# Point mutations in a nanobody designed against a Bacillaceae acylphosphatase

The starting design is a 122-residue nanobody (VHH) modelled against an acylphosphatase from Bacillaceae. All structures and effects on binding described here are computed predictions, not measurements.

Target sequence: MGIGLWKEVIDVKRYHAIVSGRVQGVGFRFQAQMNAQTHDLTGWVRNKSNGDVELEIQGDPKNIETFFESLHTLRFPAKIKHIEQNEKEPLPHEKKFVIYH

Starting nanobody: EVQLQASGGGLVQAGGSLRLSCAASGSIDEVLKWAWYRQSPGKERELVAKSGRLWTLYADSVKGRFTISNDAAKNTVDLQMNSLKPEDTAVYYCNAILRPAGASSGSTEEVWGQGTQVTVSS

A model of the two together, with the target as the first chain:
């Protein structure tokens, strides 16, 4: 038996984030949804009237870190100038990452 | 050897403001992440704020009141604390994830500063 059994410790965190830069009309919300699904994260994303994108993201903190890192690799013309995040209480039973319109 | 020096604590009345500062000294290539933590008596140390190159993160309890900022040229991080409350009373610690100069393969190191006391009277 070459494979050991070990306990997986699951830590669930939730963050609210405001993303500023050239982030509307450039496929950002769709890419965020795809990245969230790839990393088993739930939450939502929407455009704000001031040109920013607002999102909440929930799941494993390492996957959340990877999610935010992956957003910086978006193709031109998308460009993130800053992401301001705040920790929030996790929601029970959230199953999807959805785009709000 | 890299060291962090925190300063700016003190006694302030509720509703007041303080600015904490933390400077990294030693041979440093780059600071990748900064953080402020705090610890009240009888409680576990908790995150207050973190920042990296293009992002900031705040604990929910300090949102809208505290602002983290850094100066990469000086290797310093500040925490501006406004609208202070008695529950903000704690020892505040700065923390950095950094790349020391001359480290092989670009290895990173986590460094902690000594604490600075913040006391908010009601």
């Amino acid at each position: 038996m070459g494979i050991g059994l070990w306990k997986e410790v699951i830590d669930v965190k939730r963050y609210h984030a405001i993303v500023s830069g050239r982030v509307q009309g450039v496929g950002f919300r769709f890419q965020a949804q795809m990245n969230a699904q790839t990393h088993d994260l739930t939450g939502w994303v929407r455009n704000k009237s001031n040109g920013d994108v607002e999102l909440e993201i929930q799941g494993d903190p390492k996957n959340i870190e990877t999610f935010f890192e992956s957003l910086h690799t978006l193709r031109f013309p998308a460009k993130i100038k800053h992401i301001e995040q705040n920790e929030k209480e996790p929601l029970p039973h959230e199953k999807k990452f959805v785009i709000y319109h | 050897e890299v060291q962090l020096q925190a300063s700016g604590g003190g006694l302030v009345q509720a509703g007041g403001s303080l600015r904490l500062s933390c400077a990294a000294s030693g041979s440093i290539d780059e600071v990748l992440k900064w953080a402020w933590y705090r610890q009240s008596p009888g409680k576990e140390r908790e995150l207050v704020a973190k920042s990296g190159r293009l992002w900031t993160l705040y604990a929910d309890s300090v949102k809208g009141r505290f602002t983290i900022s850094n100066d990469a040229a000086k290797n310093t991080v500040d925490l501006q604390m406004n609208s202070l409350k008695p529950e903000d009373t704690a020892v505040y610690y700065c923390n950095a994830i950094l790349r020391p100069a001359g480290a092989s393969s670009g290895s990173t190191e986590e460094v902690w500063g000594q604490g600075t006391q913040v006391t908010v009277s009601s």

Residues are numbered sequentially along each chain, not by an antibody scheme.

The nanobody lays CDR2 alongside a target strand, pairing with it as in a β-sheet. Binder L54, T56 and Y58 form backbone hydrogen bonds with target I83, Q85 and E87, while side chains from binder positions 54 to 58 rest on the target's surface. Outside CDR2, binder K33 forms a salt bridge with target E65, and framework K63 lies against target N86.

Each round tests a nanobody mutation against the baseline, the best design up to that point.

## Round 1: Y58P

Binder Y58 lies against target E84, and its backbone hydrogen-bonds to target Q85 and E87. Proline here is expected to hurt, and the baseline stands. The variant has no reliable placement on the target. Proline lacks both the aromatic ring and a backbone NH, so it probably disturbs packing and strand pairing together.

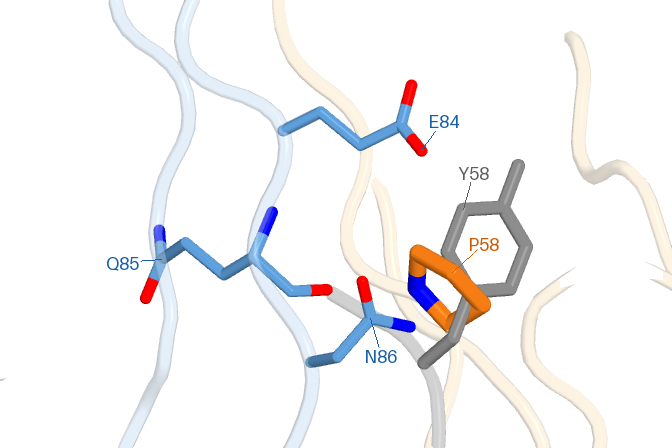
Y58P overlaid on the baseline pose near target E84, Q85 and N86, with the old side chain gray, the new one orange and target residues blue. Dashes in these pictures mark polar contacts in a single prediction; only those that persist from model to model count as bonds in the text.

## Round 2: Y58H

Histidine puts a smaller, more polar ring in place of the tyrosine beside target E84. This is also expected to hurt and is dropped. The pose is uncertain even though the backbone NH remains, suggesting that the tyrosine side chain itself matters.

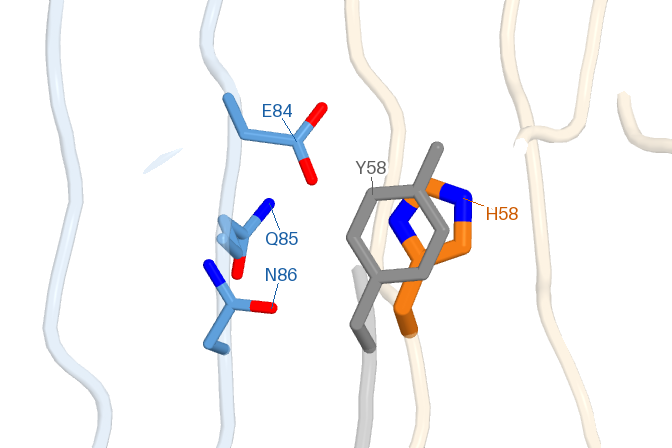
Y58H beside target E84, Q85 and N86.

## Round 3: T56A

Binder T56 packs against target H82 and hydrogen-bonds to it, while its backbone pairs with target I83 and Q85. Trimming it to alanine is expected to hurt, so threonine stays. No dependable pose emerges, plausibly because alanine has no hydroxyl and little surface to offer the histidine.

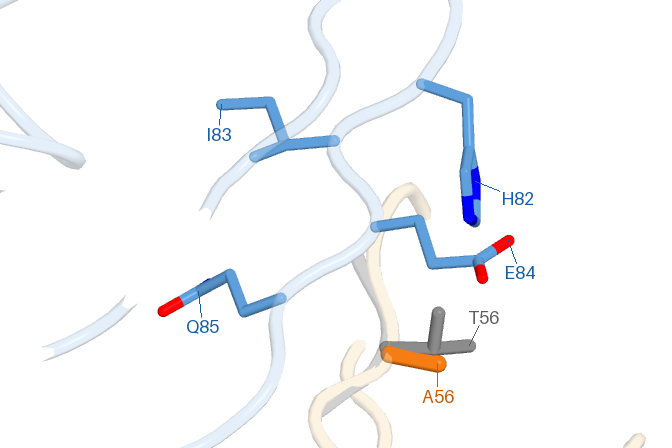
T56A overlaid on the baseline pose near target H82, I83, E84 and Q85.

## Round 4: L54T

Binder L54 rests on target H72, in a helix, and pairs through its backbone with target I83. The change to threonine is expected to hurt and is discarded. The binding mode becomes unclear; a shorter, more polar side chain may cover H72 poorly.

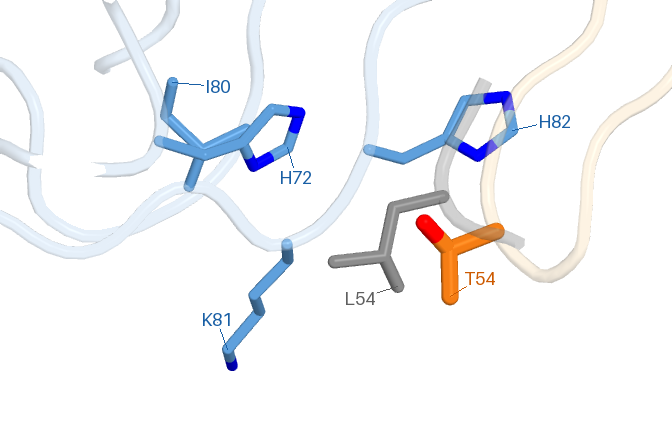
L54T overlaid on the baseline pose near target H72, I80, K81 and H82.

## Round 5: L57R

Binder L57 sits against target Y15, Q85 and N86. Arginine in its place is expected to help greatly, and L57R enters the baseline.

R57 keeps the packing with Y15 and Q85, though not N86, and adds a hydrogen bond to Q85 and a salt bridge with target E65. Binder K33 loses its own bridge to E65, so the glutamate changes partners. Arginine likely suits this site because its aliphatic stem can pack as leucine does, while its charged tip reaches polar groups that leucine cannot engage.

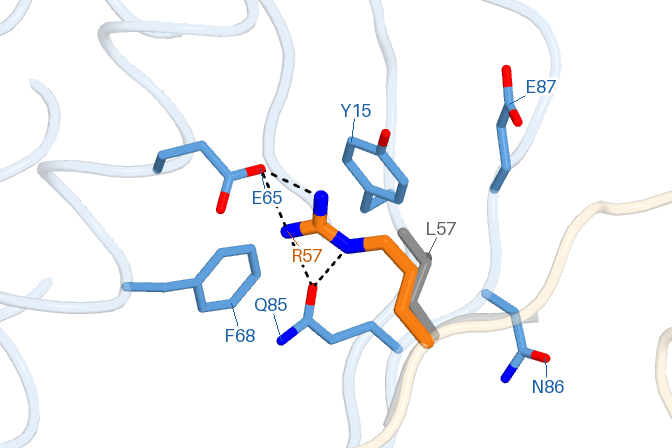
L57R among target Y15, E65, F68, Q85, N86 and E87.

## Round 6: R57K

Lysine retains the positive charge with which binder R57 meets target E65. The swap is expected to hurt badly, and arginine remains. With no trustworthy pose for the variant, charge alone appears insufficient. Arginine's longer reach and broad guanidinium group may be what lets it engage E65 and Q85 together.

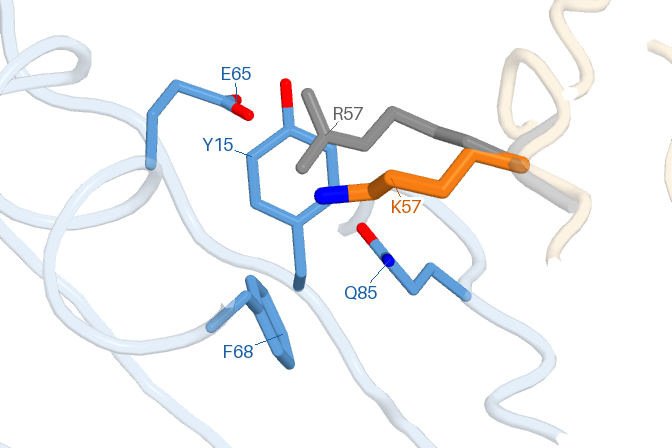
R57K overlaid on the baseline pose near target Y15, E65, F68 and Q85.

## Round 7: R57N

Asparagine offers a short, neutral amide where binder R57 touches target Y15, E65 and Q85. It is expected to hurt severely and is not kept. The complex is poorly defined, presumably because asparagine can neither form the salt bridge nor supply a long stem for packing.

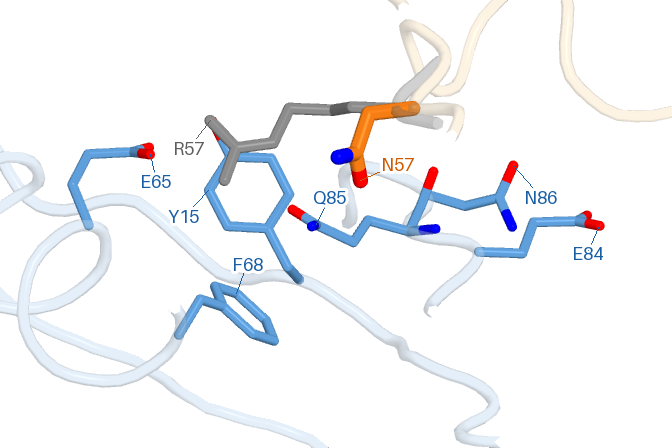
R57N overlaid on the baseline pose near target Y15, E65, F68 and Q85.

## Round 8: L54N

In the current baseline, binder L54 touches target K81 as well as H72. Asparagine, similar in shape but polar, is expected to hurt greatly and is set aside. Its pose is unresolved. Together with the threonine result, this points to a need for nonpolar surface here.

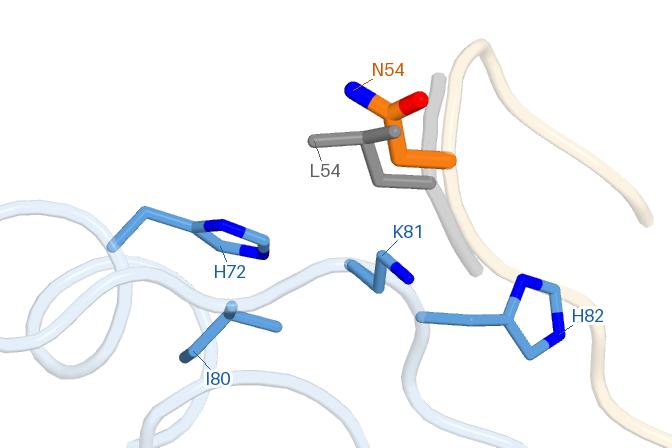
L54N overlaid on the baseline pose near target H72, I80, K81 and H82.

## Round 9: R57T

Threonine places a small, β-branched side chain where binder R57 spans target Y15, Q85 and E65. This is expected to hurt substantially, leaving the baseline unchanged. The variant cannot be placed with confidence, and its hydroxyl is probably too near the backbone to replace arginine's polar contacts.

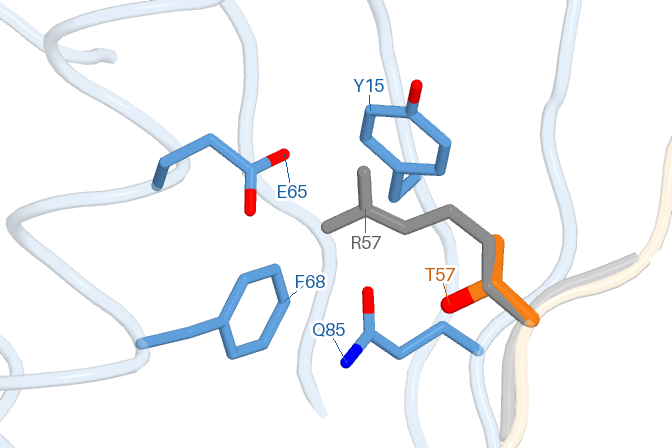
R57T overlaid on the baseline pose near target Y15, E65, F68 and Q85.

## Round 10: T56Y

Tyrosine replaces binder T56, the partner of target H82, with a ring that also carries a hydroxyl. It is expected to hurt badly and is rejected. No convincing pose results. The hydroxyl lies much farther from the backbone, and the ring may crowd the paired strands.

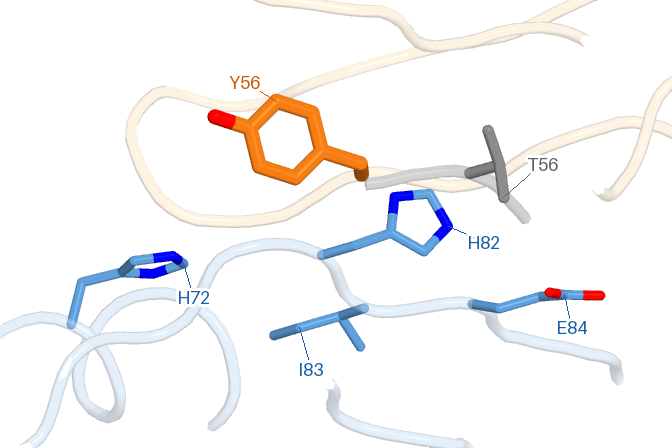
T56Y beside target H72, H82, I83 and E84.

## Round 11: T56L

Leucine presents a larger, nonpolar side chain to target H82 in place of binder T56. The mutation is expected to hurt greatly, so it goes no further. The pose is unreliable, suggesting that extra hydrophobic surface does not make up for the hydroxyl.

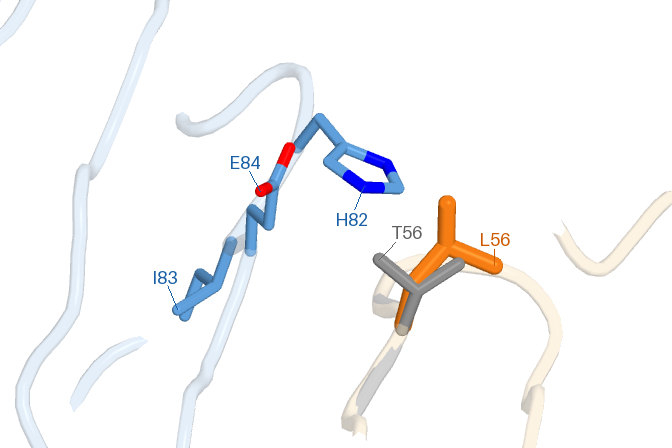
T56L overlaid on the baseline pose near target H82, I83 and E84.

## Round 12: T56I

Isoleucine shares the β-branching of binder T56, a shape that favors strands, but cannot hydrogen-bond to target H82 through its side chain. It is expected to hurt severely, and threonine is retained. The placement is again doubtful, so strand preference alone does not seem to be enough.

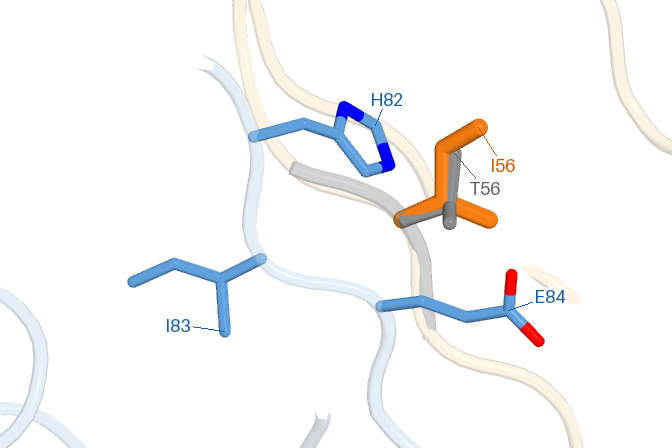
T56I overlaid on the baseline pose near target H82, I83 and E84.

## Round 13: W55F

Binder W55 packs against target I83. Phenylalanine, a smaller aromatic residue, is expected to hurt greatly and is not adopted. The variant finds no clear pose. The larger indole may cover I83 better or help hold CDR2 in shape.

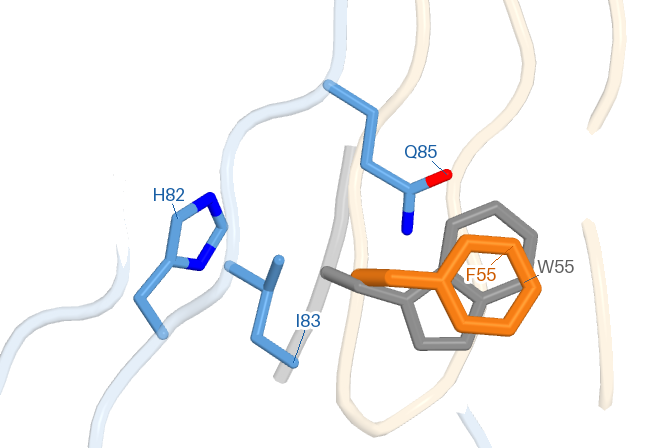
W55F overlaid on the baseline pose near target H82, I83 and Q85.

## Round 14: A59T

Binder A59 follows the paired stretch of CDR2 and makes no consistent contact with the target. Threonine here is expected to help, and A59T joins L57R in the baseline. T59 only grazes target E87, which hardly explains the gain. Its preference for extended backbone may steady the end of the segment.

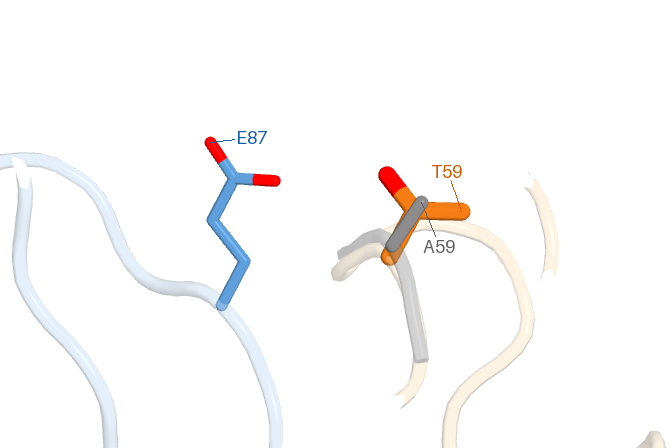
A59T beside target E87.

## Round 15: R53Q

Binder R53 precedes the paired stretch and has no lasting target contact. Glutamine is expected to make little difference, so the baseline keeps arginine. Q53 also stays clear of the target, consistent with a position where charge matters little.

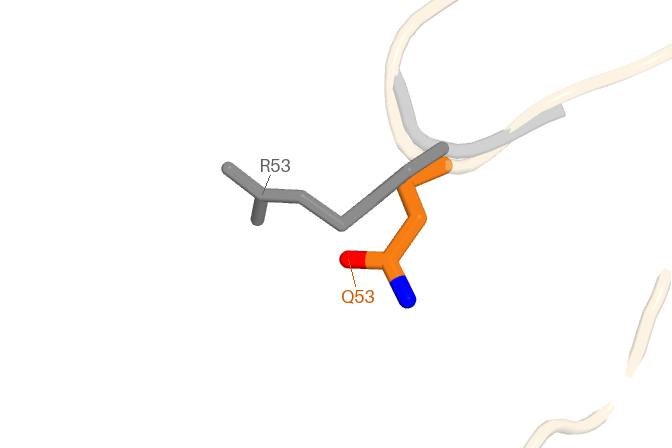
R53Q, with no target residue close enough to draw.

## Round 16: T56L

Leucine is tested again in place of binder T56, which still contacts target H82, now with T59 present. It is expected to hurt badly and is dropped. The pose remains undetermined, so A59T apparently does not compensate for losing this threonine.

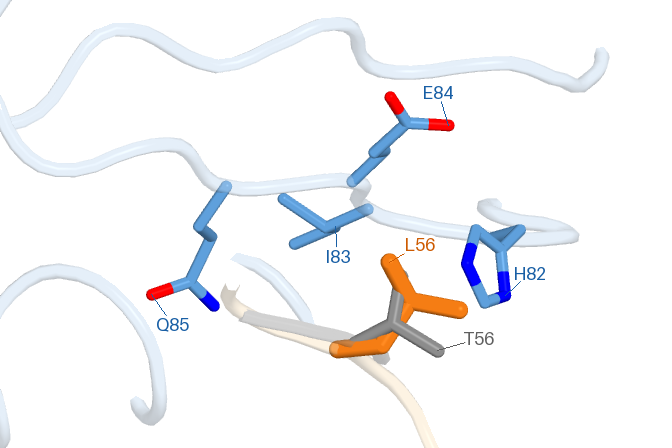
T56L overlaid on the baseline pose near target H82, I83, E84 and Q85.

## Round 17: L54V

Valine keeps binder position 54 nonpolar but shortens the side chain that meets target H72 and K81. This is expected to hurt substantially, and leucine stays. No credible pose is found. Taken together, the threonine, asparagine and valine results suggest that both leucine's reach and its hydrophobicity count.

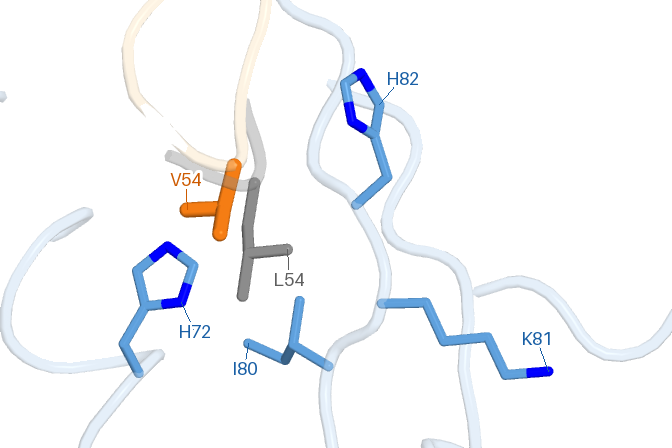
L54V overlaid on the baseline pose near target H72, I80, K81 and H82.

## Round 18: Y58D

Aspartate puts a short, acidic side chain where binder Y58 lies against target E84. It is expected to hurt greatly and is discarded. The pose is ill-defined. Like proline and histidine, aspartate gives up tyrosine's broad ring, and it may also repel E84.

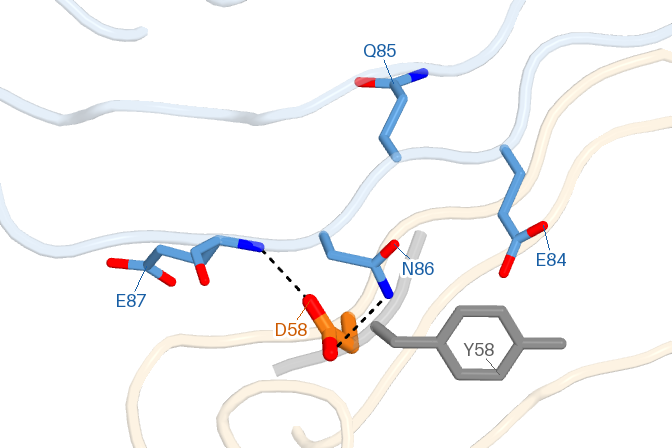
Y58D beside target E84, Q85, N86 and E87.

## Round 19: L32D

Binder L32, in CDR1, has no persistent contact with the target. Changing it to aspartate is expected to help, and the mutation is kept. D32 makes no regular target contact either, so the contacts do not explain the improvement.

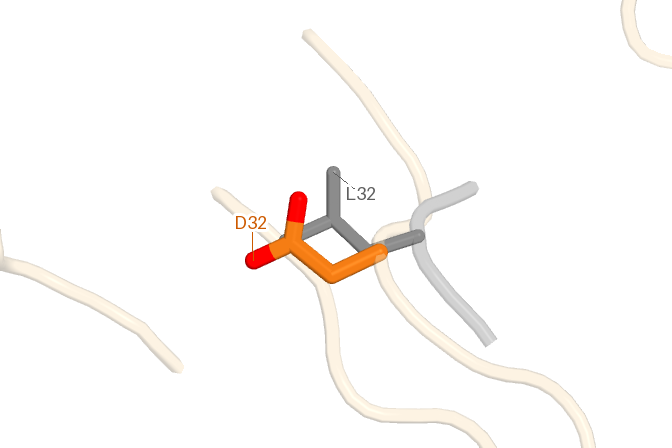
L32D, with no target residue close enough to draw.

## Final design: L32D, L57R and A59T

The best design carries L32D, L57R and A59T and is predicted to be a large improvement on the start, although its interface is modelled with only moderate confidence.

Final nanobody: EVQLQASGGGLVQAGGSLRLSCAASGSIDEVDKWAWYRQSPGKERELVAKSGRLWTRYTDSVKGRFTISNDAAKNTVDLQMNSLKPEDTAVYYCNAILRPAGASSGSTEEVWGQGTQVTVSS

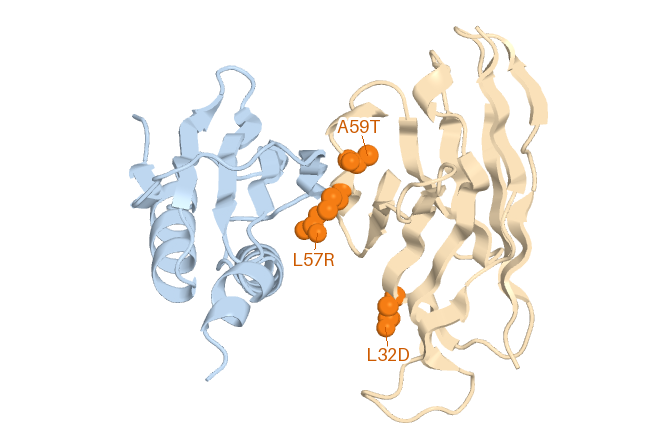
The final complex, with the target pale blue, the nanobody pale orange and side chains that differ from the start shown as orange spheres.

## What the predictions favor against this target

The predictions favor a binder strand whose backbone pairs with target I83, Q85 and E87, with binder positions 54 to 58 carrying the interface and framework K63 resting on target N86. Position 54 prefers leucine's nonpolar reach toward target H72, and position 55 a large tryptophan ring against target I83. Position 56 prefers threonine, small and able to hydrogen-bond to target H82. Position 57 does best with arginine, which packs against target Y15 and Q85 while bridging to target E65. Position 58 prefers tyrosine beside target E84.

The changes to avoid are shorter or polar residues at 54, a smaller ring at 55, nonpolar or bulky residues at 56, lysine or short polar residues at 57, and proline, histidine or aspartate at 58. Even conservative swaps in this stretch are expected to hurt. Positions outside it appear more forgiving: glutamine at 53 is roughly neutral, and threonine at 59 and aspartate at 32 are expected to help with little or no direct contact.